Reading a nanobody interface with a DUF1127 protein

The starting design is a 125-residue nanobody set against a DUF1127 domain-containing protein from an unclassified Shimia. The structures and binding effects described here are all predictions from modelled interfaces, not measurements.

Target sequence, possibly one domain of the protein: MAYAANSAPVAAPKASGFSAFIANLAERLRQYRVYRETYNELSALSDRELNDLGLSRSMIRRLAIEASQDA

Starting nanobody: QVQLQESGGGTVQPGGSLKLSCSAAPEITSSIKLMGWFRQAPGQEREFVAGIRRYGGITYYADSVKGRFTISRDNAMNAVYLQMNSVKAEDTAVYYCAAVTEWKSIRDPDNVDYWGQGTQVTVSS

In silico complex, binder last:
């Protein structure tokens, strides 16, 4: 099946499927690093230190996920 | 360059309202875990007023301002705001923006890594 482009000549090429795949992988690895760092930092806190932040240990994973997506 | 910049201070009548703003420099924004406000009246130690955690929307207030002040932030933690309602004479102080870059309580000034220059709030009849 032929793939047809509707647009006029493109001044700058868009990322190809392979380039987009590599960029996507790099972003997921960065997010994983942020997740791991945040999880480890929060897990190292005492129960008192977590409570001072308004957290319980059951919330750590969710907060680390939020940090990875927000970073 | 200034890392935290306060604005919005001034004179307000008792029972009135005032909104303070604090902007964080782009180079520190990604490291901030908590932001908030302290205040210092003449002859007093700097005391915690309000704080907000970067993630999850959790806020913290000193008992003396609870129900009267509201802390908020923009989505990127570039700025934090303190809405001061029903102000009293004892709210007169220099208000300092504070930022904490570690997962530590913002209530303790020793945990604060960046301070603003301060903005004067005066409650007078």
């Amino acid at each position: 099946m032929a793939y047809a482009a509707n647009s006029a000549p493109v001044a700058a090429p868009k990322a190809s499927g392979f380039s987009a795949f590599i960029a996507n992988l790099a972003e997921r690895l960065r997010q994983y690093r942020v997740y791991r760092e945040t999880y480890n930092e929060l897990s190292a806190l005492s129960d008192r230190e977590l409570n001072d932040l308004g957290l319980s240990r059951s919330m750590i994973r969710r907060l680390a996920i939020e940090a990875s997506q927000d970073a | 360059q200034v890392q935290l910049q306060e604005s919005g201070g001034g004179t307000v009548q008792p029972g009135g309202s005032l909104k303070l703003s604090c902007s964080a420099a782009p180079e520190i924004t990604s490291s901030i875990k908590l932001m908030g406000w302290f205040r210092q009246a003449p002859g007093q130690e700097r005391e915690f007023v309000a704080g907000i955690r970067r993630y999850g929307g959790i806020t913290y207030y000193a008992d003396s301002v609870k129900g009267r002040f509201t802390i908020s932030r923009d989505n990127a933690m570039n700025a934090v705001y303190l809405q001061m309602n029903s102000v009293k004479a004892e709210d007169t102080a220099v208000y300092y923006c504070a930022a904490v870059t570690e997962w530590k309580s913002i209530r303790d000034p020793d945990n604060v890594d960046y301070w603003g220059q301060g903005t004067q709030v005066t409650v007078s009849s």

Numbering runs sequentially along each chain, without an antibody scheme, and residues belong to the binder unless marked as the target's.

In CDR1, L34 rests against target L53. In CDR2, R53 and Y60 both hydrogen-bond to that leucine's backbone, with R53 also leaning on target L55 and Y60 on the leucine itself. Y55 lies across target L63, A67 and D70, while the G56 backbone hydrogen-bonds to target E66. From CDR3, W103 hydrogen-bonds to target E41 and nestles among target E41, L42, L53 and L63.

Each variant is compared with the parent sequence, meaning the best design so far, which stays unchanged unless a variant improves on it.

1. G56N+I58L produces much looser predicted binding than the parent sequence. In the parent, G56 bonds to target E66 and I58, also in CDR2, only grazes target L53. Glycine allows backbone shapes that other residues resist, so replacing it may disturb the loop, but the variant has no reliable pose to test that idea.

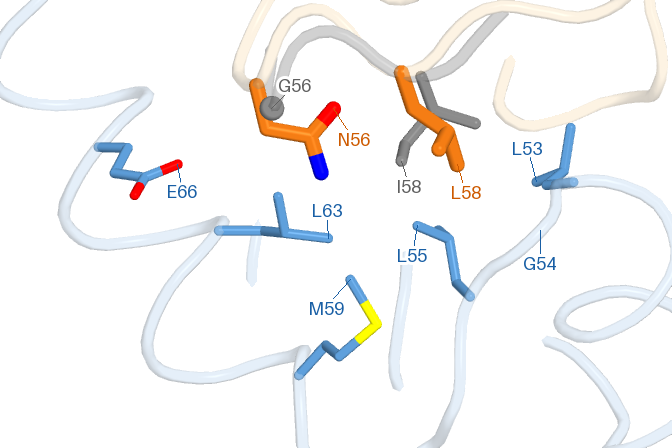
G56N+I58L near target L53, L55, L63 and E66, with old side chains gray, new ones orange and target residues blue. Each close-up shows one of several predicted models, with close polar atoms joined by dashes; the text follows the consensus of the predictions, so the two can differ.

2. With Y55I+G56S, the prediction is a far weaker binder. Isoleucine lacks the broad ring that Y55 spreads over target L63, A67 and D70, and serine restricts the backbone that bonds to target E66. Either could matter, and the new contacts are uncertain.

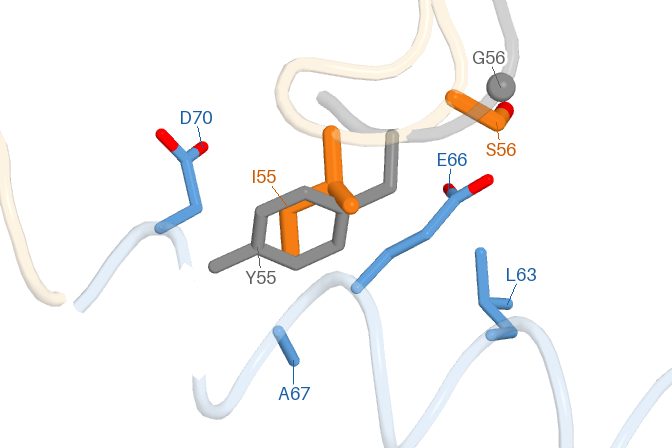
Y55I+G56S laid onto the parent's pose, beside target L63, E66, A67 and D70.

3. L34M+Y60I is expected to make the binder less potent. Both original residues contact target L53. Methionine remains hydrophobic, but isoleucine cannot supply the side-chain hydrogen bond that tyrosine can. That loss is a plausible cause, although no dependable complex emerges.

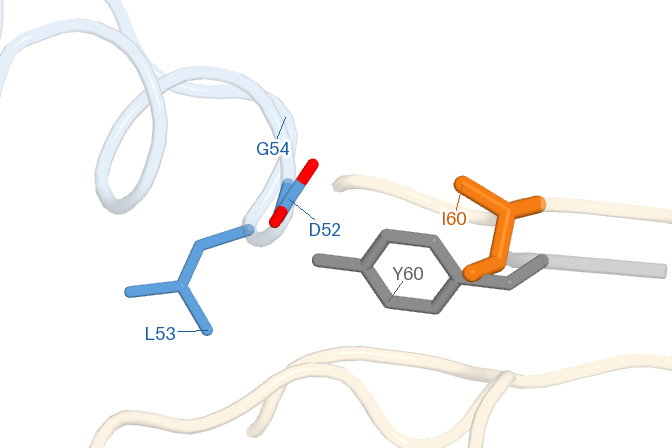
Y60I beside target D52, L53 and G54.

4. Y55D+Y60F gives looser predicted binding, again without a trustworthy pose. Aspartate puts a negative charge where Y55 meets target D70. Phenylalanine keeps the ring of Y60 but drops the hydroxyl, its likely link to the target L53 backbone. The two costs cannot be separated.

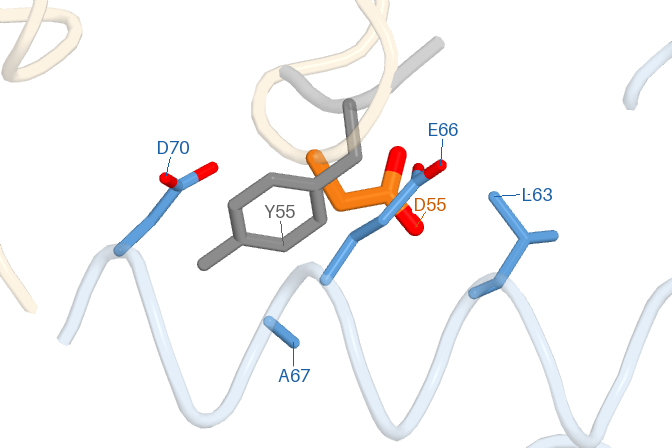
Y55D beside target L63, E66, A67 and D70.

5. For G56K+W103F, the modelled binder is much weaker. Phenylalanine is smaller than W103 and lacks the ring NH that can bond to target E41. Lysine might seem a good partner for target E66, near G56, but the placement is too uncertain to show any pairing.

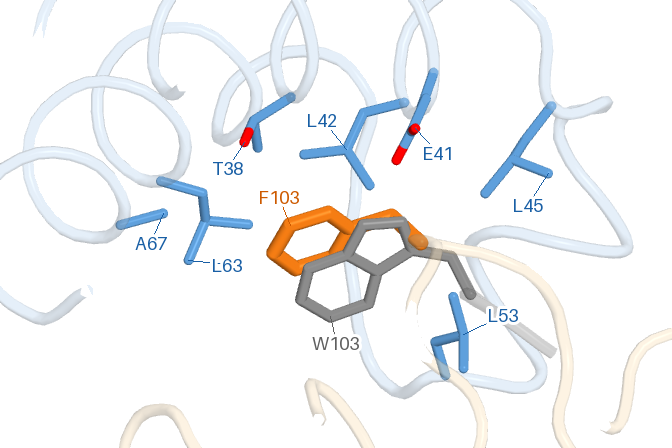
W103F among target E41, L42, L53 and L63.

6. R53L+W103D is predicted to leave the binder far less potent. Leucine has no side-chain donor to replace the bond from R53 to the target L53 backbone. Aspartate puts a charge among the target leucines around W103, close to acidic target E41. That mismatch looks costly, though no credible pose confirms it.

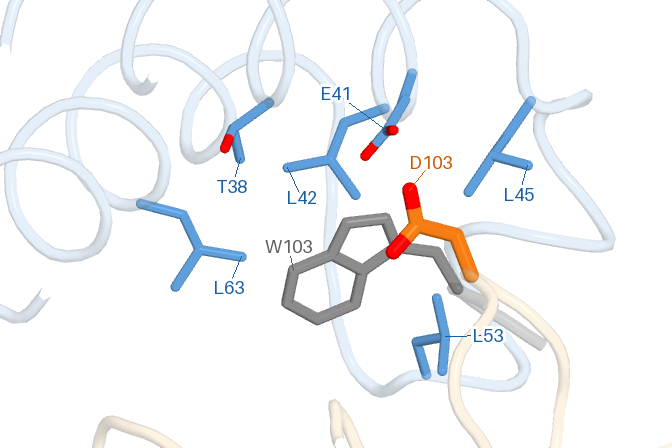
W103D laid onto the parent's pose, among target E41, L42, L53 and L63.

7. Y55R+S105G loosens predicted binding. S105, in CDR3, only brushes target D52 and L53, so suspicion falls on Y55. Arginine could pair with target D70, but may cover target L63 and A67 less well than a ring. Where the variant sits is unresolved.

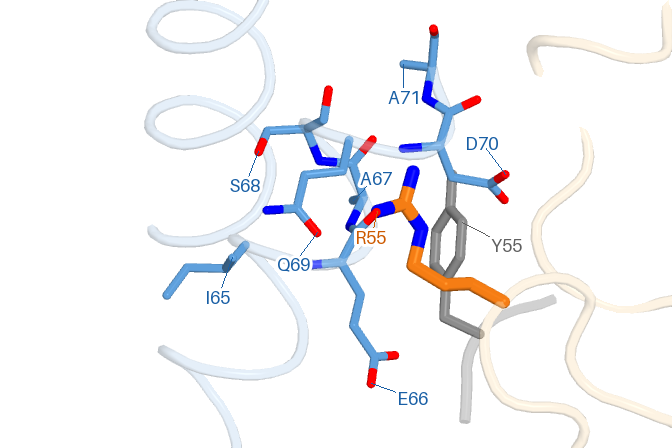
Y55R laid onto the parent's pose, near target E66, A67, D70 and A71.

8. With L34F+R53Q, the binder is predicted to be tighter, and this variant becomes the parent sequence. F34 keeps the contact with target L53, using a larger hydrophobic face. Q53 gives up the arginine's hydrogen bond and only skims target L55 and L63. That bond appears dispensable here, but the contacts do not explain the gain.

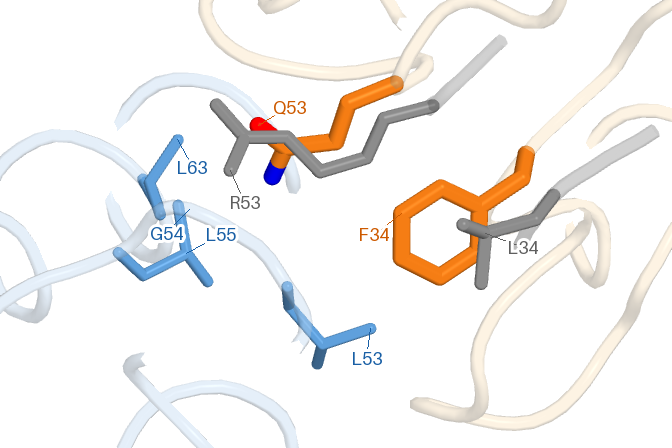
L34F+R53Q beside target L53, G54, L55 and L63.

9. F34L+I58G is expected to leave the binder about equally potent, so the parent stays. L34 meets target L53 just as F34 does. G58 loses the isoleucine's faint contacts with target L53, G54, L55 and M59, while Q53 gains a hydrogen bond to the target L53 backbone. Either the removed bulk adds little or the new bond compensates.

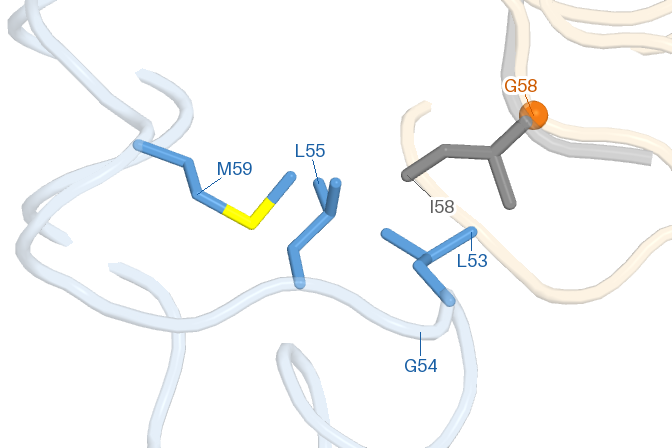
I58G near target L53, G54, L55 and M59.

10. I58L+E102G produces tighter predicted binding and becomes the parent sequence. Leucine branches farther from the backbone than isoleucine, and L58 now settles against target L55 and L63. Position 102, in CDR3, has no lasting target contact before or after. Y55 also reaches target A71, W103 reaches target T38, and the G56 backbone bonds to target D70. Better hydrophobic fit is a reasonable inference, though E102G may contribute indirectly.

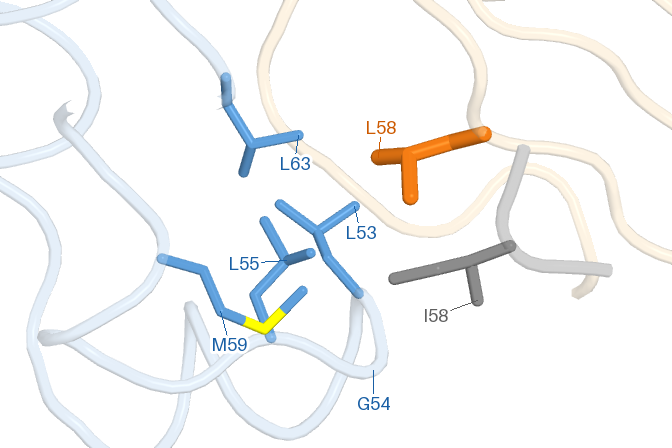
I58L beside target L53, L55, M59 and L63.

11. For L58D+K104R, the prediction is a much weaker binder. D58 only grazes target L53, G54 and L55, giving up the leucine's close fit, while position 104 in CDR3 remains marginal against target L53. The pose shifts, separating Y55 from target A71 and breaking both the G56 bond and a framework R73 salt bridge to target D70. A charge on this hydrophobic patch is the likelier culprit.

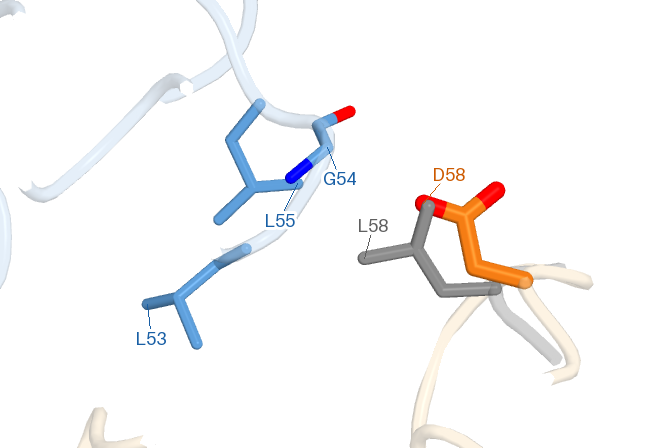
L58D near target L53, G54 and L55, with the old binder laid onto the new pose.

12. L58I+Y60V is computed to make the binder far less potent, with no settled pose. Isoleucine returns to the site where leucine meets target L55 and L63, and valine removes the ring and hydroxyl that Y60 offers target L53. Earlier parents tolerate I58, which points toward Y60V without isolating it.

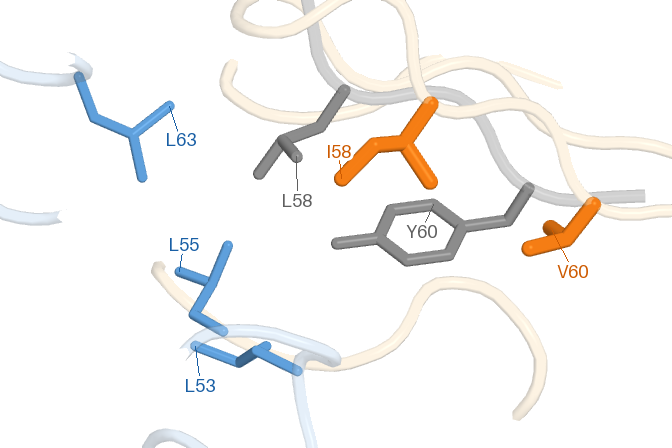
L58I+Y60V beside target L53, L55 and L63.

13. F34L+G56Y gives much looser predicted binding. L34 still meets target L53. Y56 trades the glycine's bond to target D70 for contact with target L55, M59, R62, L63 and E66, including a hydrogen bond to the target M59 backbone. The binder shifts: R54 pairs with target D70, Y55 moves from target A71 to L63, L58 slides from target L55 to G54, and K33 loses a salt bridge to target E41. The bulky ring may force a poorer fit despite its added contacts.

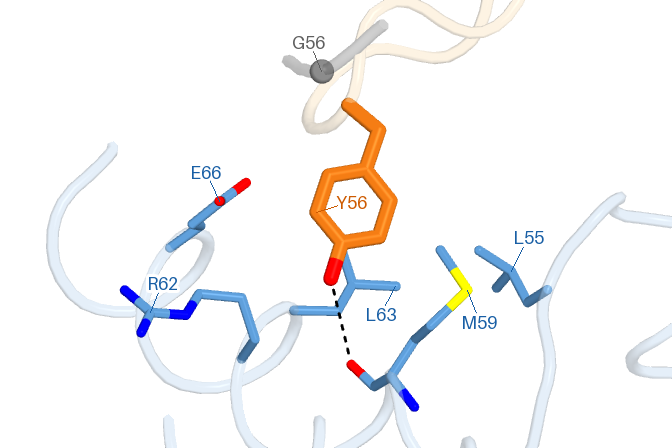
G56Y among target L55, M59, R62, L63 and E66, with the old binder laid onto the new pose.

14. With Y55S+S105A, the modelled binder is weaker. Y55 covers target A67, D70 and A71, whereas serine retains only target A67, and the G56 bond to target D70 disappears. A105 brushes target D52 and L53 as before, so losing the ring is the more likely cause.

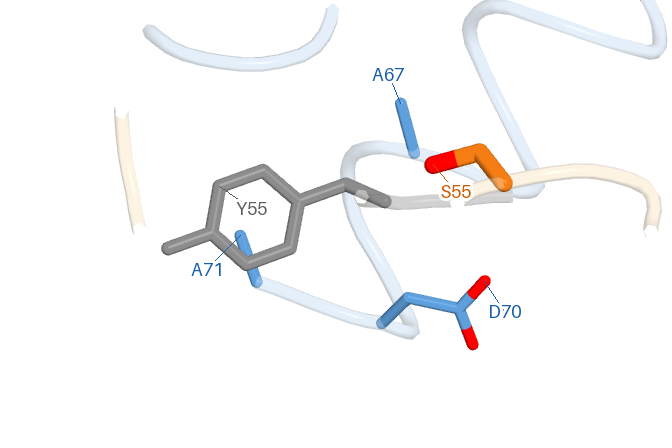
Y55S beside target A67, D70 and A71.

15. Y60L+K104T is expected to leave the binder far less potent. K104 has only a glancing contact with target L53, whereas Y60 both rests on it and bonds to its backbone. Leucine offers hydrophobic bulk without a hydroxyl, which may be insufficient, though no convincing pose is available to inspect.

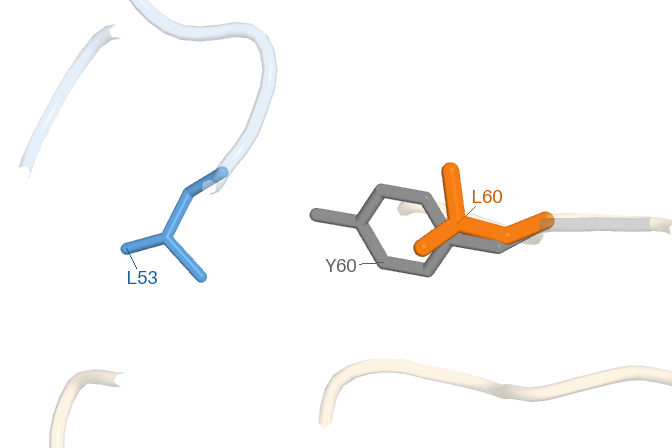
Y60L laid onto the parent's pose, beside target L53.

16. G56N+D110S produces tighter predicted binding and is carried forward. N56 rests against target L63 in place of the glycine's bond to target D70, while position 110 in CDR3 makes no stable contact either way. The pose shifts: R54 gains a salt bridge to target D70 and Y55 gains target L63 and E66, while Y55 leaves target A71, L58 leaves target L55 and K33 parts from target E41. Variant 13 rearranges similarly, so the shift alone cannot explain the gain. Variant 1 also contains N56 and L58, suggesting that their value depends on the surrounding sequence.

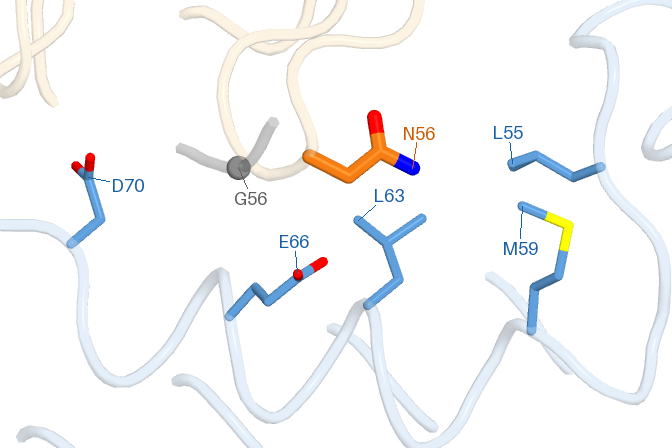
G56N near target L55, L63, E66 and D70.

The best design overall is variant 16, which carries L34F+R53Q+G56N+I58L+E102G+D110S. It has a confidently modelled interface and is predicted to bind far better than the start.

Final sequence: QVQLQESGGGTVQPGGSLKLSCSAAPEITSSIKFMGWFRQAPGQEREFVAGIQRYNGLTYYADSVKGRFTISRDNAMNAVYLQMNSVKAEDTAVYYCAAVTGWKSIRDPSNVDYWGQGTQVTVSS

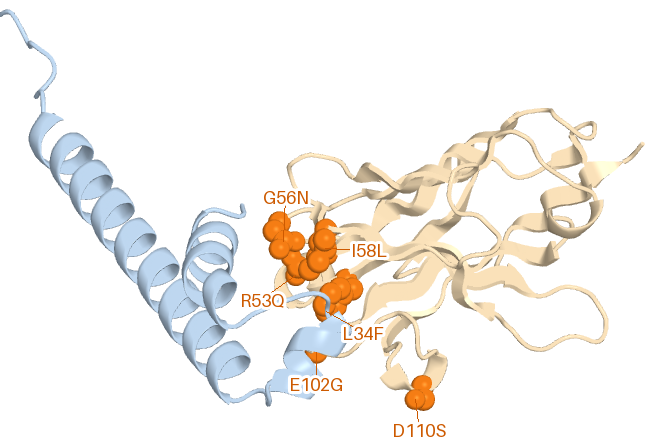
The whole final complex, with the target pale blue, the binder pale orange and side chains that differ from the start as orange spheres.

Against this target, the predictions favor hydrophobic cover for its leucines, combined with well-placed polar bonds. Y60 holds the loop residue L53 of the target, Y55 spans target L63, E66, A67 and D70, and W103 joins target E41 to the leucines nearby. Every variant replacing one of these aromatics fares worse, although always alongside another replacement.

Around that core, the predictions favor phenylalanine or leucine at 34, glutamine at 53, leucine at 58, and R54 to pair with target D70. Position 56 suits glycine or, in the final context, asparagine. They argue against bulky residues at 56, aspartate at 55, 58 or 103, and losing the tyrosine's combination of ring and hydroxyl at 60.